Fitting a minibinder to a laminin G domain

The surface this minibinder covered was a patchwork of loops, strands and helical turns, with exposed phenylalanines, a run of glycines and a few charged side chains. It belonged to a laminin G domain-containing protein from Pancrustacea, and the 94-residue binder met it with a set of beta strands. Every structure and binding effect described here was predicted by computation, not measured.

The target sequence: MMSNAMATVRLSKLLLLGLLLYQLGPGCSGFVLDGSQNSFAQFRKWYTGLNGSLELEFKTEQPNGLVLYTDDGGTFDFFELKLVEGALRLRYNLGGGAQIITVGRDLHDGHWHKVQVMRNDEHTTLTVDGVSQSRSSRGKEFLFGKFATNSDVFVGGMPNWYNTKLALLALPSVIFEPRFRGSVRNLVYSDQPGVSPRRQEMRQPRDIKVSV

The starting binder: MIKEVEKILKEDKDFKGAKITVYDNIITLINKKKDYIFVLLIKFKKKAVEMQAFVKYKDKIKDFDKLIDNPSVEVVKKEIDIWKKEAKEFIKEN

A model of the two together, with the target as the first chain:
Amino acid sequence: MMSNAMATVRLSKLLLLGLLLYQLGPGCSGFVLDGSQNSFAQFRKWYTGLNGSLELEFKTEQPNGLVLYTDDGGTFDFFELKLVEGALRLRYNLGGGAQIITVGRDLHDGHWHKVQVMRNDEHTTLTVDGVSQSRSSRGKEFLFGKFATNSDVFVGGMPNWYNTKLALLALPSVIFEPRFRGSVRNLVYSDQPGVSPRRQEMRQPRDIKVSV
Amino acid sequence: MIKEVEKILKEDKDFKGAKITVYDNIITLINKKKDYIFVLLIKFKKKAVEMQAFVKYKDKIKDFDKLIDNPSVEVVKKEIDIWKKEAKEFIKEN
């Protein structure tokens, strides 16, 4: 009786690898991150060009946490989504200098929030629950997502081995960001115009820590 | 310009013991101390320099970034000196 309830809870946590929900149908791909020092999920490289997109949903009760990070393999181009005091901040450099877009407030309310990032030439738009802000980059010099040296997409945190190899990060401060504690689902991105967005398959699922 | 700025960083007493590396057109300086870390990255482009840094003290971080069009060594050095000062002030305030 109580062991069956505990097994159900543990099975639910064990099923929070992104692929486990794939068998339940479209839109059921999610996982839980415990926010520990070793907590992260890892996905294939994002080969975005000038016109790409990325979407995910998150749910958390913590006001701070690294949601998503990817970069060009340690030169200067990076893409960082994080919660800062309950607002979602995109800090990015796609060539021509770093930019910051902040959208929303009190997003750590324990409800699901939908995040969309759209790249349209030099324009980047961050949308959270239908509320958008945009910034322009200088020129069209960014080739992010076209180089074989791009990192994988990391969600919720970074592998700790980067701490001894900061030169492999385009934004080395990311290794020190608070880890995300909460749920993430429906990570979808497209690499270039005309390519349908694909639900992403998690890499190395054993590196994920399940919590609450 | 890369070699001139690299020399400036190597000769700076505030960065004594820092790890300085050059890869392609990027200088990376990592100054790890007992109580803080300061990291500086400088990318040299044909007609611009992109600069990025952070200082971490305890659990707090301050970031720096700047794009400098048509730079001189003197302008880059001035910016490095400004960021050093602001990083020191950040540590004092926290």

At the outset, binder strands 2 to 4 gathered around the target's Phe76 and its stretch from Leu166 to Phe176, while strand 5 offered aspartates to the target's Arg91 and Arg138. Each variant added mutations to the best binder so far, the current lead, and was compared with it.

The first variant combined I26Y, K43F and F54H. Binder Ile26 and Lys43 had touched the target's Phe76, while Phe54 lay against its Pro172, Ser173 and Phe176. The variant ranked far worse. It could not be placed reliably on the target, so there were no contacts to explain the drop.

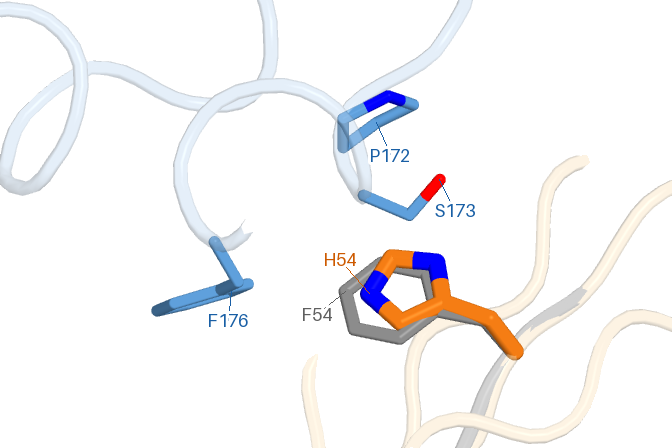
F54H overlaid on the earlier pose near Pro172, Ser173 and Phe176, with the old side chain gray, the new one orange and target residues blue. In every panel, a dashed line is a polar contact in that particular model; a bond that most other predictions lack is treated as absent in the text.

Next came I26K, E50A and F54T, revisiting two of those positions and replacing binder Glu50, which touched the target's Phe76 and hydrogen-bonded to its Asn93. The calculation strongly disfavored them. No dependable binding mode emerged, perhaps because nonpolar surface and a hydrogen-bonding group were removed together.

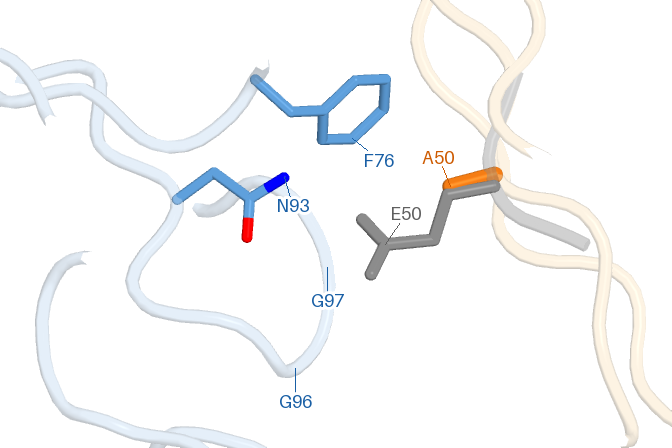
E50A beside target Phe76, Asn93, Gly96 and Gly97.

K43L, E50Q and D65N neutralized two binder neighbors of target Phe76, along with an aspartate that formed a salt bridge to target Arg91. By the model, this variant was far less likely to bind. Its placement was uncertain too, leaving only a suggestion that some of those charges mattered.

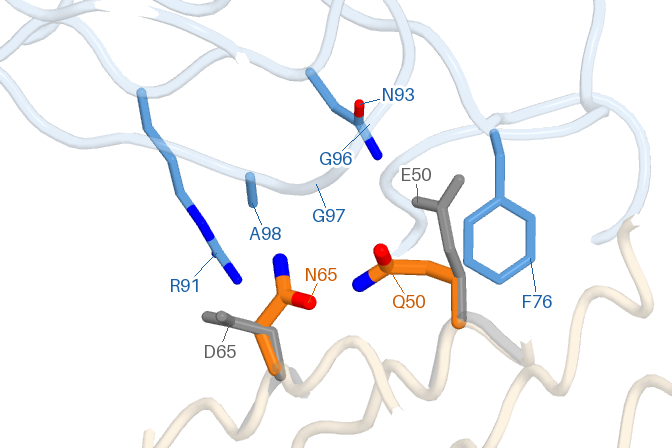
E50Q and D65N overlaid on the earlier pose near target Phe76, Arg91 and Asn93.

L41K and L67Y replaced two binder leucines, the first resting on the target's Phe76 and Pro172, the second on its Arg138. The pair ranked better and became the current lead. Lys41 touched target Phe76 and Ala170, and Tyr67 reached target Gly97 as well as Arg138. Lysine's long carbon stem can stand in for leucine, and a flat ring plausibly suited the exposed backbone of a glycine loop, though neither mutation was tested alone.

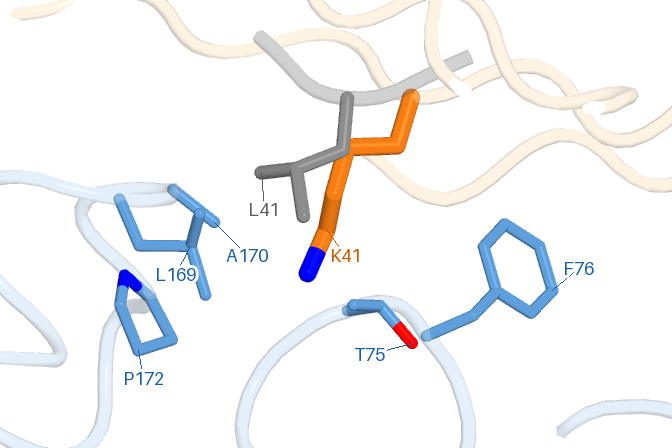
L41K among target Phe76, Ala170 and Pro172.

K45H, E50R and Q52E followed. In the lead, Lys45 formed a salt bridge with target Glu141, Glu50 bonded to target Asn93, and Gln52 touched target Phe76 and Phe78. The set was predicted to be very damaging. His45 kept only a hydrogen bond to Glu141, and binder Asp65 lost its bridge to Arg91. Arg50 still bonded to Asn93 and gained a salt bridge to target Asp77, but that apparently could not offset the disturbed charge pattern.

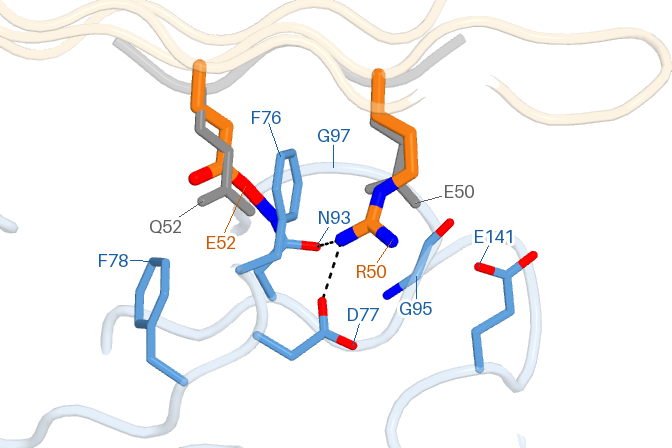
E50R and Q52E with target Phe76, Asp77, Phe78 and Asn93.

Another variant carried K43E, F54Y and D65A, at positions contacting the target's Phe76, its Leu171 to Phe176 stretch, and its Arg91 and Ala98, respectively. It was expected to reduce affinity. Glu43 stayed on Phe76, but Tyr54 lost Leu171, and Ala65 gave up the salt bridge and merely grazed Ala98. Several small losses may have added up.

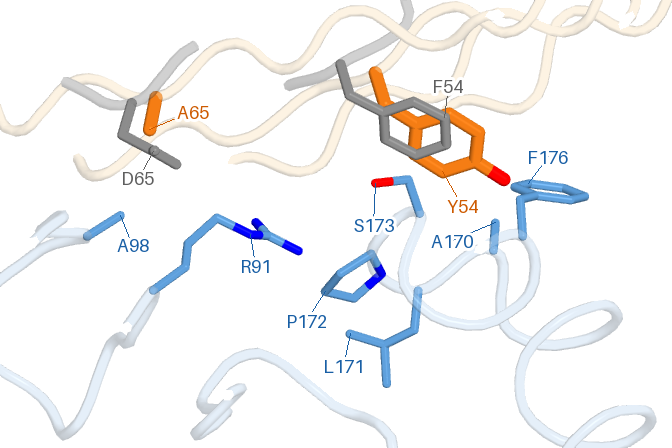
F54Y and D65A near target Arg91, Ala98, Leu171 and Phe176.

Q52P and D63E altered the binder glutamine beside target Phe76 and Phe78, and the aspartate bonded to target Arg91 and Ser173. The ranking hardly moved, and the lead stayed. Pro52 touched only Phe76, while Glu63 kept both partners but approached the like charge of target Glu177. Binder Lys41 gained a hydrogen bond to the backbone of target Gly74, possibly offsetting losses that included Asp65's salt bridge.

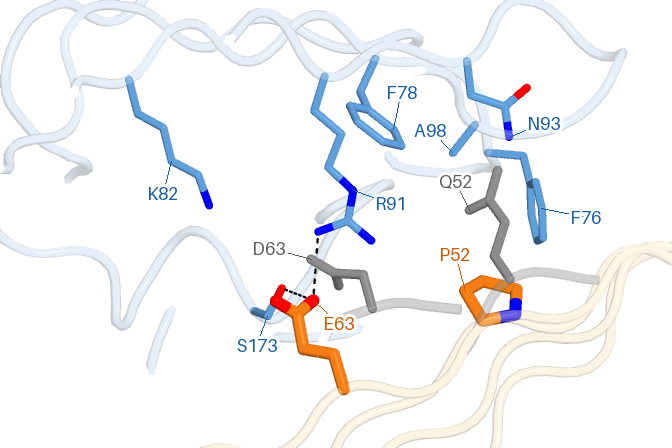
D63E and Q52P with target Phe76, Phe78, Arg91 and Ser173.

Q52V and F54I put branched side chains in place of that same glutamine and the binder ring lying against target Leu171 and Phe176. They were predicted to be tolerated, with no gain to carry forward. The binder shifted, with Val52 on target Phe76 and Ile54 on target Pro172, Ser173 and Phe176. Position 54 thus seemed able to manage with a nonaromatic hydrophobic residue.

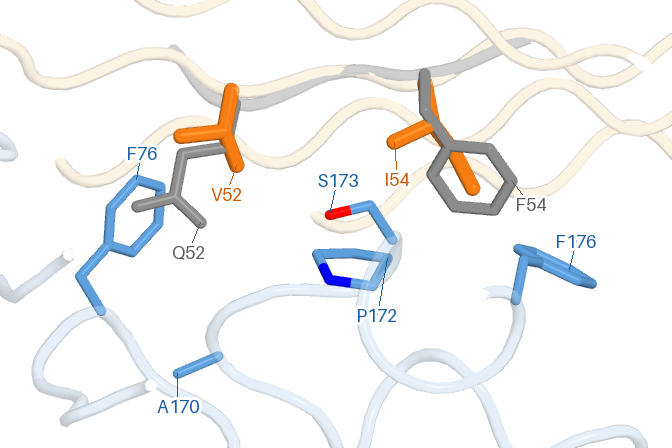
F54I and Q52V near target Phe76, Pro172 and Phe176, with the old binder overlaid on the new pose.

Y67H and D69E both concerned the target's Arg138, which binder Tyr67 leaned against and Asp69 held in a salt bridge. The calculation disfavored the pair. Glu69 preserved the bridge, but His67 no longer reached target Gly97, hinting that the larger ring fitted the glycine loop better.

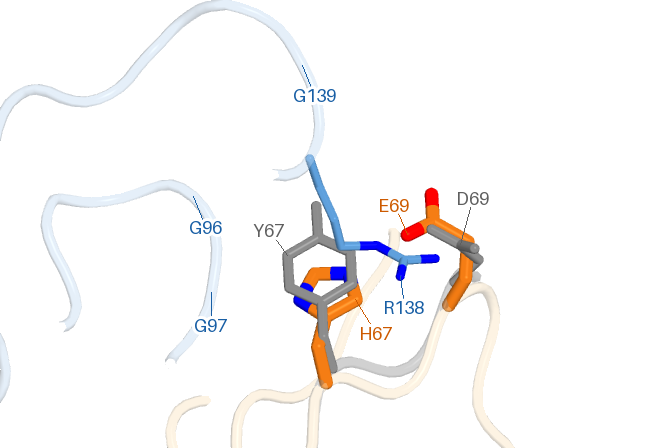
Y67H and D69E beside target Gly96, Gly97 and Arg138.

E50K and D69K reversed the binder charges facing target Asn93 and Arg138. A large reduction in affinity was expected. Lys50 traded Asn93 for the target's Asp77 and Gly95, Lys69 found no stable partner, and binder Tyr67 came away from Arg138. Putting a positive charge near that arginine probably loosened this part of the interface.

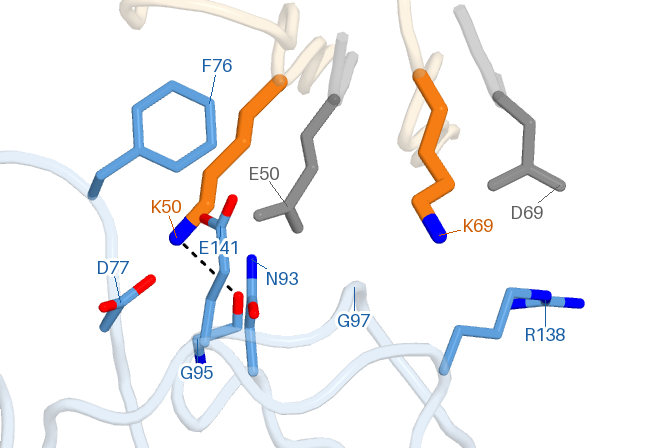
E50K and D69K with target Asp77, Asn93, Gly95 and Arg138.

Then came I37M, K41I and E50Q. Binder Ile37 had touched target Phe176, Lys41 the target's Phe76 and Ala170, and Glu50 its Phe76 and Asn93. This variant ranked far below the current lead. Met37 and Ile41 kept their partners, whereas Gln50 lost the hydrogen bond to Asn93, making the missing acid a reasonable suspect.

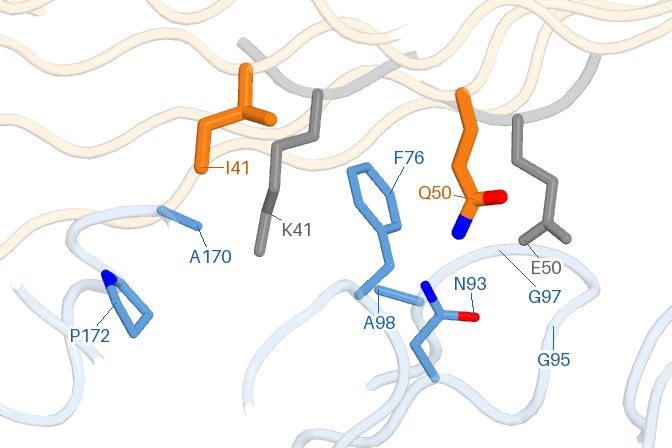
E50Q and K41I near target Phe76, Asn93 and Ala170.

V39L, I61M and D63S changed binder residues that met, in turn, the target's Leu171, its Phe176, and its Arg91 and Ser173. The model judged the result less likely to bind. Met61 stayed on Phe176, but Leu39 moved to target Ala170 and Ser63 only brushed Arg91. Thinner coverage of that arginine may have contributed.

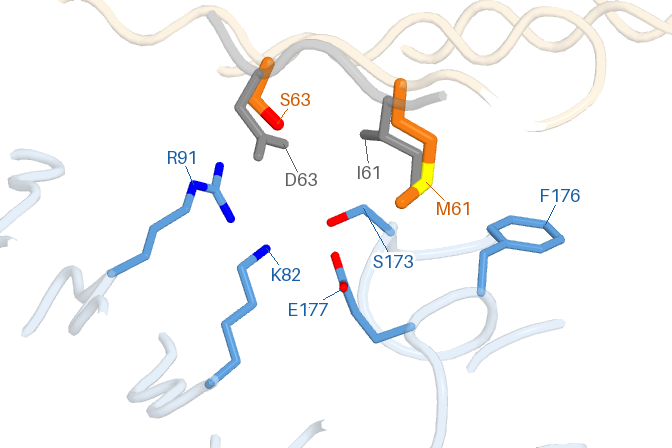
I61M and D63S beside target Arg91, Ser173 and Phe176.

I26L and E50A replaced two binder neighbors of target Phe76, the second also bonded to target Asn93. Together they were predicted to be damaging. Both still touched Phe76, and Leu26 added target Thr75, but alanine's side chain cannot hydrogen-bond to Asn93, which again pointed toward position 50.

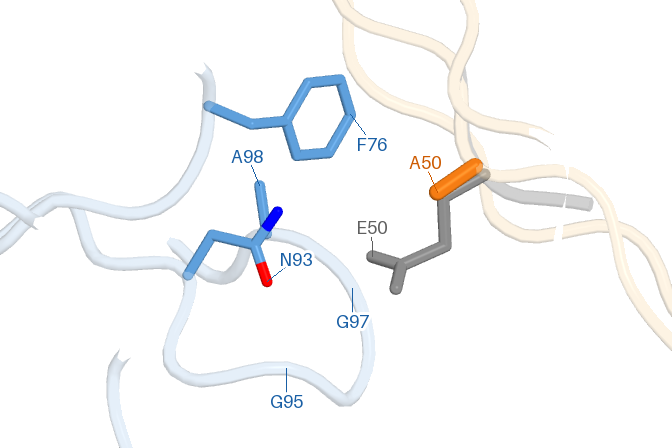
E50A with target Phe76, Asn93 and Gly95.

I30V, E50D and W83F shortened the binder residues facing target Leu171 and Asn93, and replaced a tryptophan in binder helix 2 that had no lasting contact with the target. The calculation favored this variant, which became the current lead. Val30 kept Leu171, Asp50 kept Asn93 despite lying near target Asp77, and Phe83 remained off the interface. The contacts did not explain the gain, although this substitution at position 50, unlike the earlier ones, retained the acid.

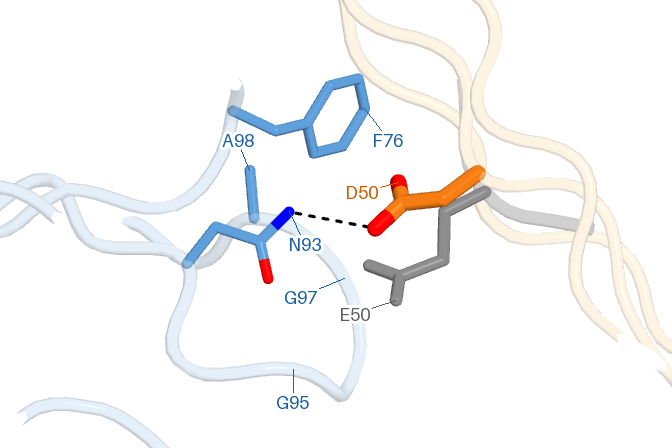
E50D with target Phe76, Asn93 and Gly95.

On that background, I26F, K43T and D69E altered two contacts with target Phe76 and the salt bridge to target Arg138. Binding became far less likely, by the model. Neither Phe26 nor Glu69 held a steady contact, and although Thr43 still touched Phe76, binder Lys41, Asp50 and Gln52 all lost their packing against it. The cradle around that ring seemed to have come apart.

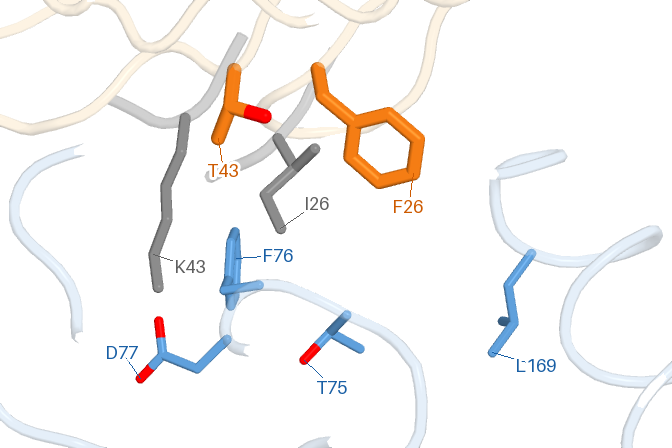
K43T and I26F near target Thr75, Phe76 and Asp77.

V30I, Q52M and D63T came next. Binder Val30 had touched target Leu171, Gln52 had touched target Phe76 and bonded to its backbone, and Asp63 had bonded to target Arg91 and Ser173. The combination was expected to enhance affinity and took the lead. Met52 spread across the target's Phe76, Phe78, Asn93 and Ala98, the restored Ile30 reached its Ala170 and Leu171, and Thr63 rested on Arg91 without a salt bridge. Broader nonpolar contact probably outweighed the lost polar bonds.

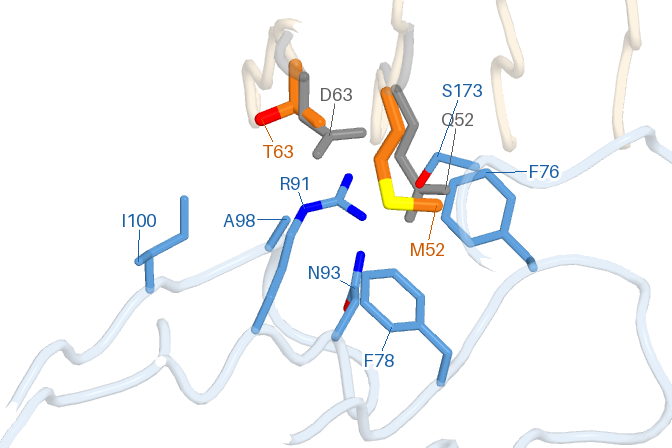
Q52M and D63T among target Phe76, Phe78, Arg91, Asn93 and Ala98.

That variant was the best overall. It carried L41K, E50D, Q52M, D63T, L67Y and W83F, ranked far better than the start, and had a confidently predicted interface.

The final binder: MIKEVEKILKEDKDFKGAKITVYDNIITLINKKKDYIFVLKIKFKKKAVDMMAFVKYKDKIKTFDKYIDNPSVEVVKKEIDIFKKEAKEFIKEN

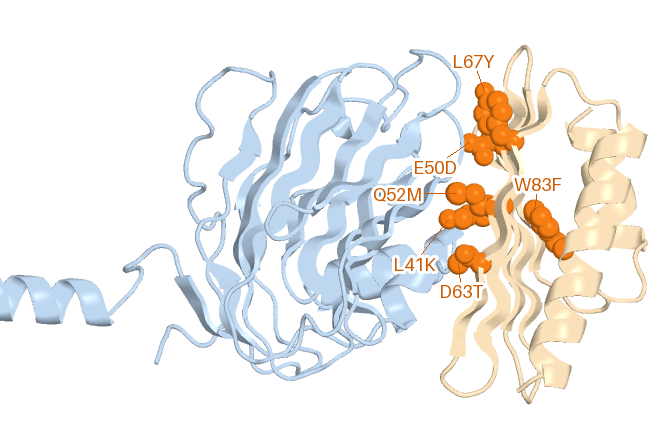
The final complex, with the target pale blue, the binder pale orange and side chains that differ from the start as orange spheres.

Because mutations always came in groups, the lessons for single positions remained inferences. The predictions favored a binder that enclosed target Phe76 with Ile26, the stems of Lys41 and Lys43, and a flexible nonpolar methionine at 52. Beside these, they favored an acid at 50, either aspartate or glutamate, hydrogen-bonded to target Asn93. The target's Ala170 to Phe176 stretch suited hydrophobic side chains at binder positions 30, 37, 39 and 54. Elsewhere, the best design laid Tyr67 across the target's glycine loop, paired Asp69 with target Arg138, and paired Lys45 with target Glu141. It covered target Arg91 without needing a salt bridge there.

The predictions disfavored every variant that removed the acid at binder position 50, replaced Ile26 or Lys43, put a polar group at 54, or lengthened or reversed the charge of Asp69. Even a new salt bridge to target Asp77 did not rescue the designs with a positive charge at 50.